Target, bacterial single-stranded DNA-binding protein: MLNKVMMTGRLTSEPVLTTEDDMRYCKFGIAVEQPKRRGIDTVGTDNFNCIAVEDNARAVNYLYSKGKQITFVGSLRKDANDSAVIVVEELHFSNKFTVKADVETGQIF

Starting design, an 81-residue minibinder: GLEELLELIKEKGYLAMIELDKEKNELTVTIENPSEEVKEKVREILKEILASNSEEEKEKLIEELEKNSYEKNVFIIVFSN

Backbone model:
């Protein structure tokens, strides 16, 4: 079944890496600006709870901090308390530059 | 070396990933939205890092990557499939 969330927002909390029962995870909040409306000077925000696991947990913990902008694809799930949580699945860099190298030959692609 | 690459990334505030696939012997560096100047510097630094292609230098590279795995703004992962 289709369950995909795509968003850009700013972290509202420090993404602390935690290990429980041999699973690594990182919980954090995200603030997403609501669409700007004509005649309204303030921009509302929506706050969501997010979690990343394993390699994604390490990546979020290493790359992001409270207040930093993050873009990702994920899915909408429920936590143990039946509360909505967004699970991070793919981190997306803007205008990314990638270089590959063969360590055996030293060739750069 | 690797320290030079990490300093370049940190000094400019870039987000980056460095991945080493041990099975494919493939090193991948990904940087978010770098300038053209930084792109050229990254290529130059990688050439210097890989100037030797001995098994000893590969093991040293792996050790350096694992040692620096929690650098701020950089996600470093060494893996086998």
């Amino acid at each position: 079944m289709l369950n995909k969330v795509m968003m850009t927002g700013r972290l509202t909390s420090e993404p602390v890496l935690t290990t429980e029962d041999d699973m690594r995870y990182c919980k954090f909040g995200i603030a997403v600006e609501q669409p700007k409306r004509r005649g309204i000077d303030t921009v509302g925000t929506d706050n969501f709870n997010c979690i990343a696991v394993e390699d994604n947990a390490r990546a979020v913990n290493y790359l992001y901090s409270k207040g930093k902008q993050i873009t990702f694809v994920g899915s909408l799930r429920k936590d143990a308390n039946d509360s909505a949580v967004i699970v991070v699945e793919e981190l997306h860099f803007s205008n990314k530059f990638t270089v590959k190298a063969d360590v055996e030959t030293g060739q750069i692609f | 070396g690797l320290e030079e690459l990490l300093e370049l990334i940190k000094e400019k505030g870039y987000l980056a990933m460095i991945e080493l696939d041990k099975e494919k012997n493939e090193l991948t560096v990904t940087i978010e939205n770098p300038s053209e100047e930084v792109k050229e510097k990254v290529r130059e630094i990688l050439k210097e890092i890989l100037a030797s292609n001995s098994e000893e230098e590969k093991e040293k590279l792996i050790e350096e990557l694992e040692k620096n795995s929690y650098e701020k703004n950089v996600f470093i992962i060494v893996f086998s499939n």

The binder's second strand pairs through backbone hydrogen bonds with the target segment from Ser94 to Val103, while its second helix covers target Phe97, Val99 and Ile108. Its first and third strands meet a patch that includes target Arg58, Tyr62, Leu63 and Phe93. All structures and binding outcomes here are computed predictions, not measurements. Each variant is made from, and compared with, the best design so far, called the parent sequence.

## Variant 1: L15M, E26A, S69D

Binder Leu15 rests on target Leu63, Tyr64, Lys68 and Phe93. Binder Glu26 forms a salt bridge with target Lys100, and binder Ser69 grazes target Arg58 and Tyr62. Predicted affinity decreases sharply, and no reliable complex emerges. Losing the charge pair may contribute, but the three effects cannot be separated.

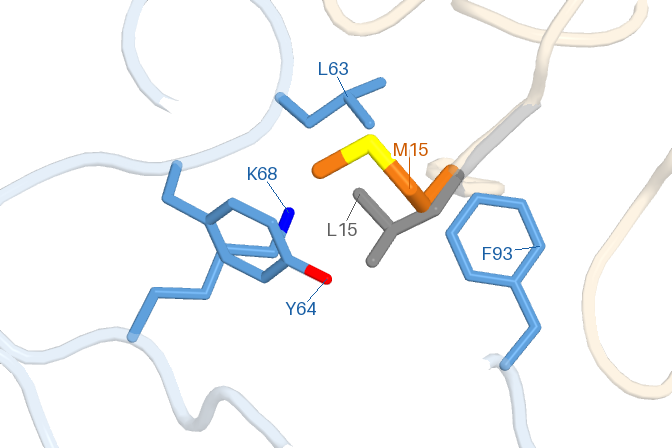
L15M laid onto the parent pose, with the old side chain gray, the new one orange, and target Leu63, Tyr64, Lys68 and Phe93 blue. These views use one predicted model apiece and draw its polar contacts as dashes; the text counts only contacts that most of the models share.

## Variant 2: A16L, I31W, K58R

Binder Ala16 brushes target Leu63 and Phe93, binder Ile31 pairs with the backbone of target Phe97, and binder Lys58 touches target Val103 and bridges to Glu104. The variant is far inferior by the score and cannot be placed with confidence. All three side chains grow, so crowding is plausible.

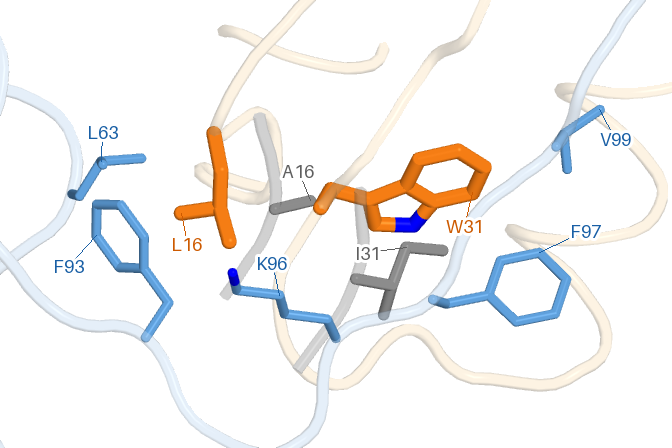
I31W and A16L, with target Leu63, Phe93, Lys96, Phe97 and Val99.

## Variant 3: L27E, L46V, N73D

Binder Leu27 and Asn73 make backbone hydrogen bonds to target Ala101 and Tyr62 respectively, and binder Leu46 lies against target Val99. This combination is predicted to bind much more weakly, with no dependable pose. Replacing two leucines may undermine the hydrophobic packing around the paired strands.

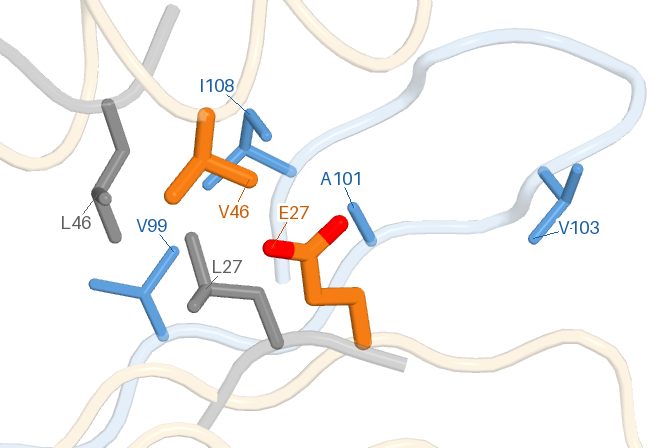
L27E and L46V, with target Val99, Ala101, Val103 and Ile108.

## Variant 4: K39A, N53E, F75K

Binder Lys39 leans on target Phe97, binder Asn53 contacts target Glu104 and Thr105, and binder Phe75 nestles among target Arg58, Ala59, Tyr62 and Leu63. A large decrease in predicted affinity follows, leaving the binding geometry uncertain. Trading an aromatic ring for a positive charge beside an arginine is one possible cause.

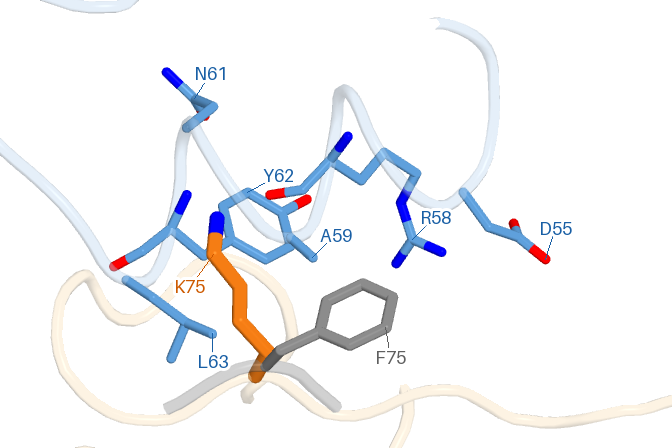
F75K laid onto the parent pose, near target Arg58, Ala59, Tyr62 and Leu63.

## Variant 5: E71Q

Glu71, in a binder loop, only skims target Tyr62. Predicted affinity increases, and E71Q enters the parent sequence. Glutamine removes a negative charge but makes the same marginal contact, so the contacts do not explain the gain.

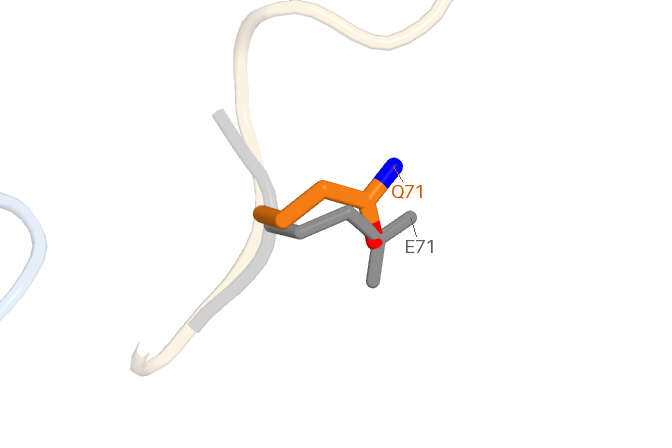
E71Q, with no target residue near enough to draw.

## Variant 6: I76Y

Ile76, on the binder's third strand, hydrogen-bonds through its backbone to target Arg58. The variant is predicted to bind far more weakly and has no trustworthy pose. The larger ring may fit poorly within the binder and disturb this strand.

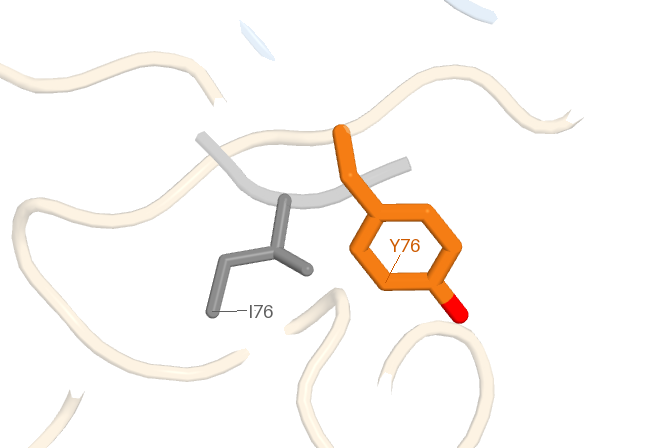
I76Y, with no target residue within drawing range.

## Variant 7: I77K

Binder Ile77, next along that strand, sits against target Asp55. Lysine is superior by the score and is carried forward. It keeps the packing and adds a salt bridge to the aspartate, which probably accounts for the gain. Elsewhere, binder Leu15 and Glu26 gain packing on target Leu63 and Lys100, while binder Asn53 loses its hydrogen bond to target Glu104.

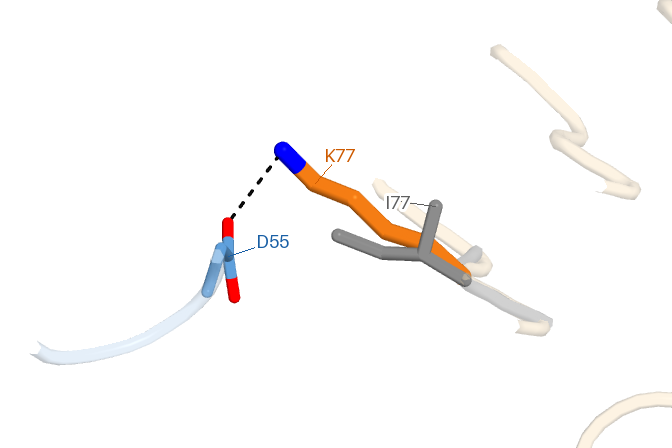
I77K beside target Asp55.

## Variant 8: K39V

Lys39 reaches from the binder's second helix to target Phe97. With valine, predicted affinity decreases. The new residue still touches the ring, but binder Val42 no longer does, and binder Glu26 loses its packing and salt bridge with target Lys100. A short, beta-branched residue may suit this helix poorly and shift its packing.

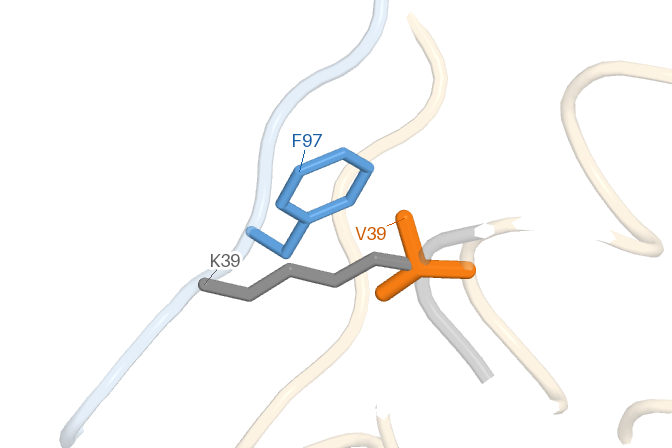
K39V beside target Phe97.

## Variant 9: L15R, N25Q, E26L

Binder Leu15 covers target Leu63, Tyr64 and Phe93, binder Asn25 hydrogen-bonds to target Val103 and Glu104, and binder Glu26 pairs with target Lys100. Predicted affinity is essentially unchanged, so the parent sequence stays.

Binder Arg15 covers the same patch, presumably with its aliphatic stem. Binder Gln25 keeps the backbone bond but loses the bond to target Glu104, and binder Leu26 packs against target Lys100 and Phe109 without a charge pair. Gains elsewhere, including a salt bridge from binder Lys58 to target Glu104, may offset the losses.

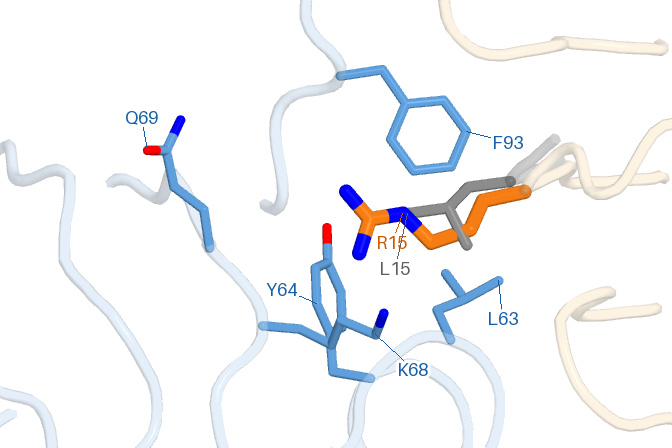
L15R among target Leu63, Tyr64, Lys68, Gln69 and Phe93.

## Variant 10: V74L

Val74, on the binder's third strand, makes only glancing contact with target Tyr62 and Leu63. Leucine is inferior by the score. It remains just as peripheral, while binder Glu26 loses its salt bridge and binder Asn53 regains its hydrogen bond to target Glu104. The local contacts offer no explanation.

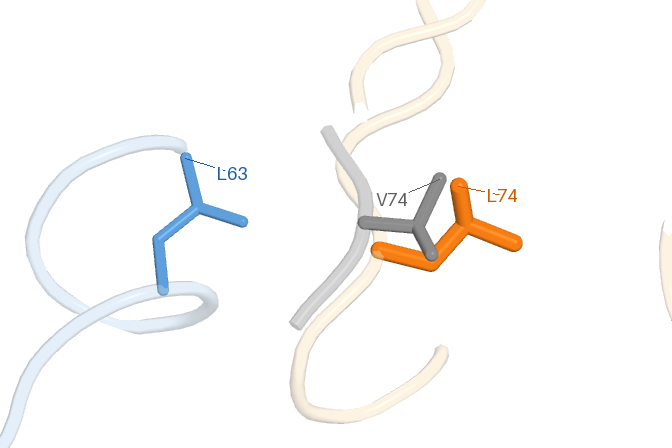
V74L near target Leu63.

## Variant 11: E32R, K39E, L46F

Binder Glu32 lies against target Phe93 and Ser94, hydrogen-bonding to the serine backbone. Binder Lys39 and Leu46 touch target Phe97 and Val99 respectively. Predicted affinity decreases steeply. Binder Arg32 loses target Ser94, and although binder Phe46 spreads onto target Lys100, Ala101 and Ile108, binder Leu15, Met17 and Thr28 each lose packing. Added bulk in one place may unseat the interface in others.

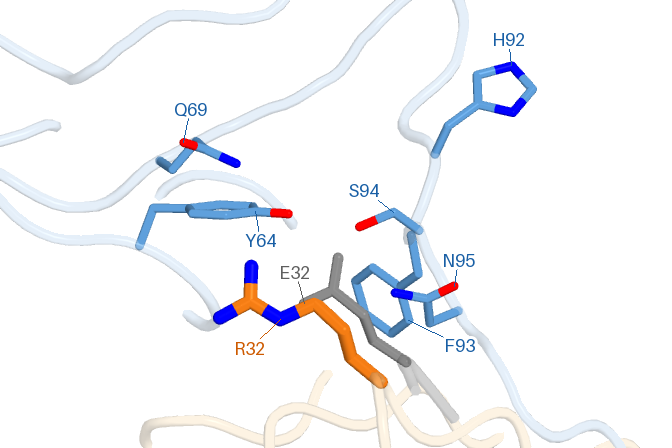
E32R with target His92, Phe93, Ser94 and Asn95.

## Variant 12: E26D, L61M, F75M

Binder Glu26 bridges to target Lys100, binder Leu61 scarcely reaches target Val103, and binder Phe75 spans target Asp55, Arg58, Ala59, Tyr62 and Leu63. By the score, this variant is far inferior. Binder Met61 now packs against target Val103, but the shorter binder Asp26 loses the salt bridge. Binder Met75 retains only target Asp55, and binder Ile76 loses its bond to target Arg58. The ring may be needed to seat the third strand, though it is not tested alone.

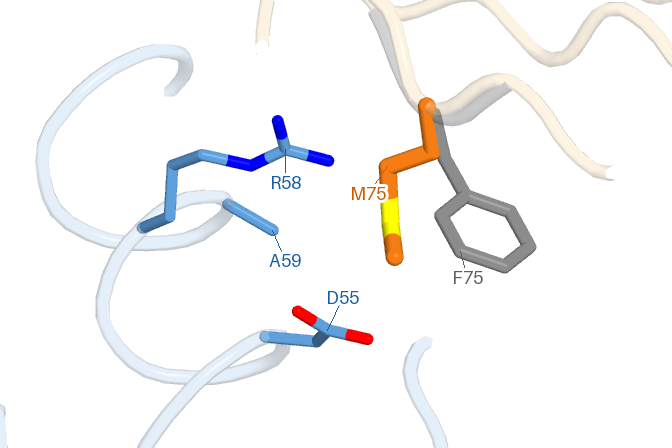
F75M with the old binder laid onto the new pose, near target Asp55, Arg58 and Ala59.

## Variant 13: N33F

Asn33, in the loop after the binder's second strand, makes backbone hydrogen bonds with target Ser94 and Asn95. The variant is predicted to bind more weakly. Phenylalanine touches both residues but loses the bond to the serine, and binder Glu32 stops packing there. A small polar residue probably supports this loop's shape better.

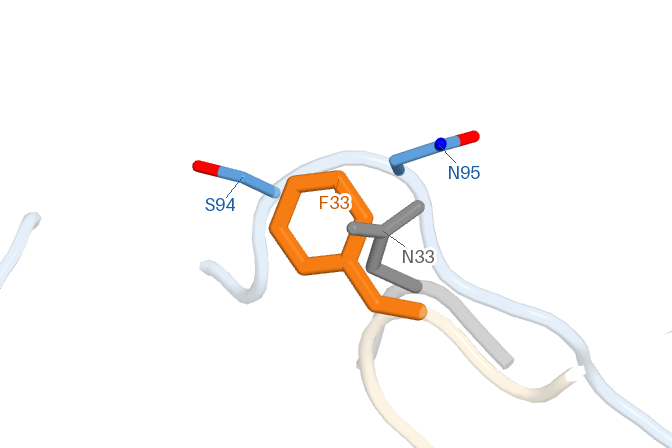
N33F beside target Ser94 and Asn95.

## Variant 14: K77L

Binder Lys77 both packs against target Asp55 and pairs with its charge. Predicted affinity decreases. Leucine preserves the packing without the salt bridge. Since isoleucine also trails lysine here, the positive charge is the likely advantage.

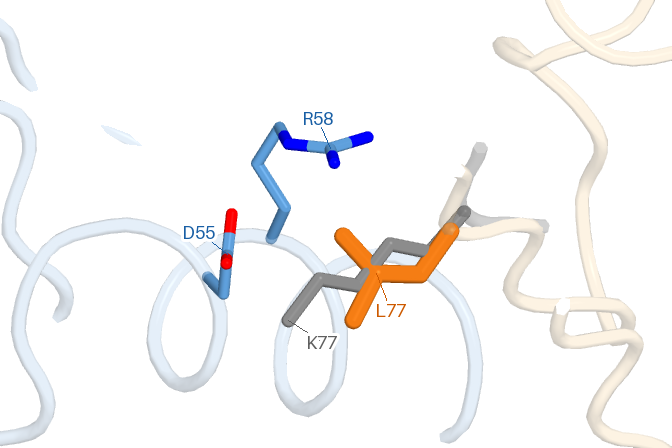
K77L with target Asp55 and Arg58.

## Variant 15: E26Y, L27Y, I31V

Binder Glu26 pairs with target Lys100, while binder Leu27 and Ile31 bond to the backbones of target Ala101 and Phe97. Much weaker binding is predicted. Those backbone bonds survive and binder Tyr27 reaches target Val103, but binder Tyr26 leaves the lysine for target Asp102, and binder Asn25 loses target Glu104. Intact strand pairing is apparently not sufficient.

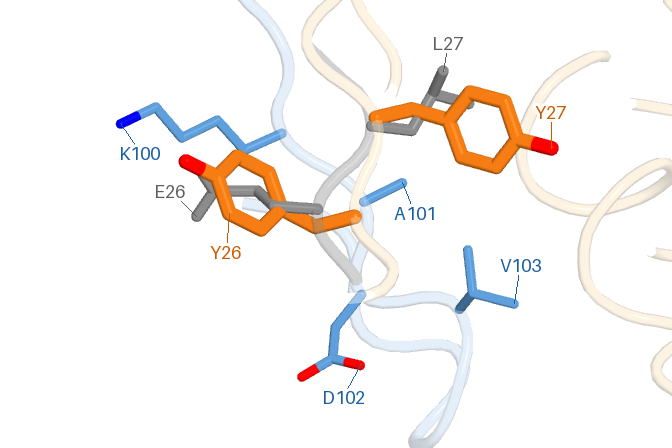
L27Y and E26Y, with target Lys100, Ala101, Asp102 and Val103.

## Variant 16: N68H

Asn68, in the binder's third helix, has no persistent contact with the target. Predicted affinity holds about level, and the substitution is not kept. Histidine also stays clear of the target, which likely explains the tolerance, although binder Met17 picks up target Leu63.

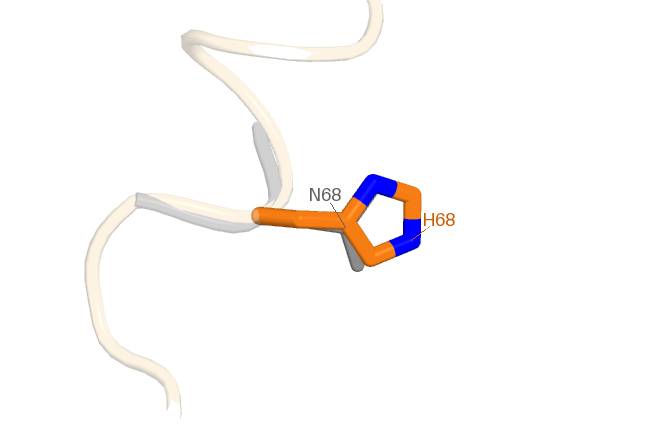
N68H, with no target residue close enough to show.

## Variant 17: N25M, N33D, K39R

Binder Asn25 hydrogen-bonds to target Val103 and Glu104, binder Asn33 to target Ser94 and Asn95, and binder Lys39 rests on target Phe97. The variant is predicted to bind more tightly, and all three substitutions join the parent sequence.

Binder Met25 keeps the backbone bond and packing but gives up the hydrogen bond to target Glu104. Binder Asp33 preserves the loop's backbone bonds, and binder Arg39 stays on target Phe97. No new contact explains the gain, and no single substitution can be credited.

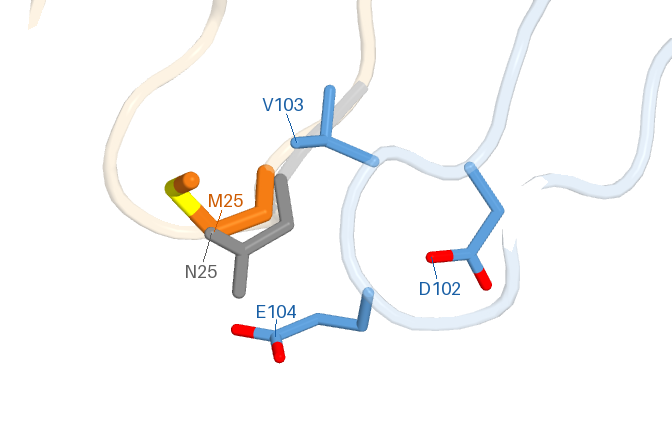
N25M beside target Asp102, Val103 and Glu104.

## Variant 18: A16R

Ala16, on the binder's first strand, lightly touches target Leu63 and Phe93. Arginine brings a large decrease in predicted affinity. It only brushes the leucine, while binder Leu15 and Met17 lose target Phe93 and Leu91 respectively, and binder Glu26 loses its salt bridge. There is probably too little room here for a long, charged side chain.

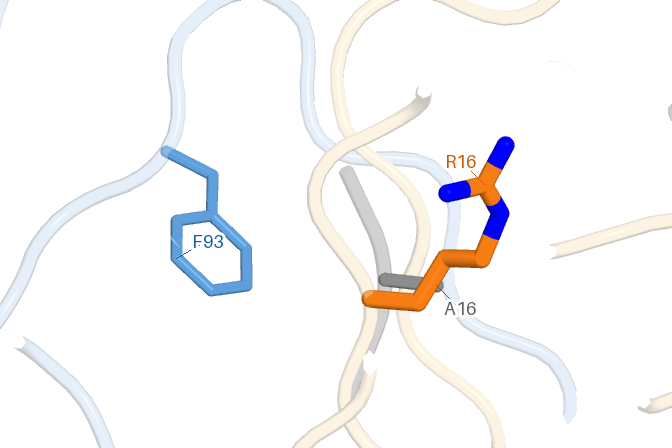
A16R near target Phe93.

## Final design and what the predictions favor

The best design is variant 17, which carries N25M, N33D, K39R, E71Q and I77K. It is far superior to the starting design by the score, and its interface is confidently predicted.

Final sequence: GLEELLELIKEKGYLAMIELDKEKMELTVTIEDPSEEVREKVREILKEILASNSEEEKEKLIEELEKNSYQKNVFIKVFSN

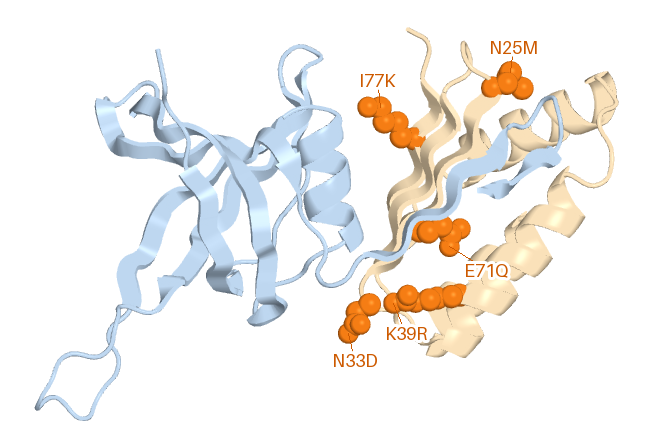
The final complex, with the target pale blue, the binder pale orange and side chains that differ from the start as orange spheres.

The predictions favor a binder that pairs with the target backbone from Ser94 to Val103, here through binder positions 25, 27, 29, 31 and 33. Hydrophobic side chains surround this pairing: binder Leu15 and Met17 on target Phe93, and binder Val42, Leu46 and Leu50 on target Phe97, Val99 and Val103. Binder Phe75 appears to anchor the third strand on the target helix, although it is only ever replaced alongside other residues.

The clearest side-chain preference is a positive charge at binder position 77, facing target Asp55. The predictions also favor glutamine over glutamate at binder position 71 and, more tentatively, a small polar residue at 33 and a long basic one at 39. Binder Glu26 suits target Lys100, though its salt bridge can be lost without net cost in one combination.

In the binder, they disfavor arginine at 16, phenylalanine at 33, valine at 39, leucine at 74 and tyrosine at 76. A side chain that hardly meets the target is not necessarily free to grow, since it may be positioning the residues that form the interface.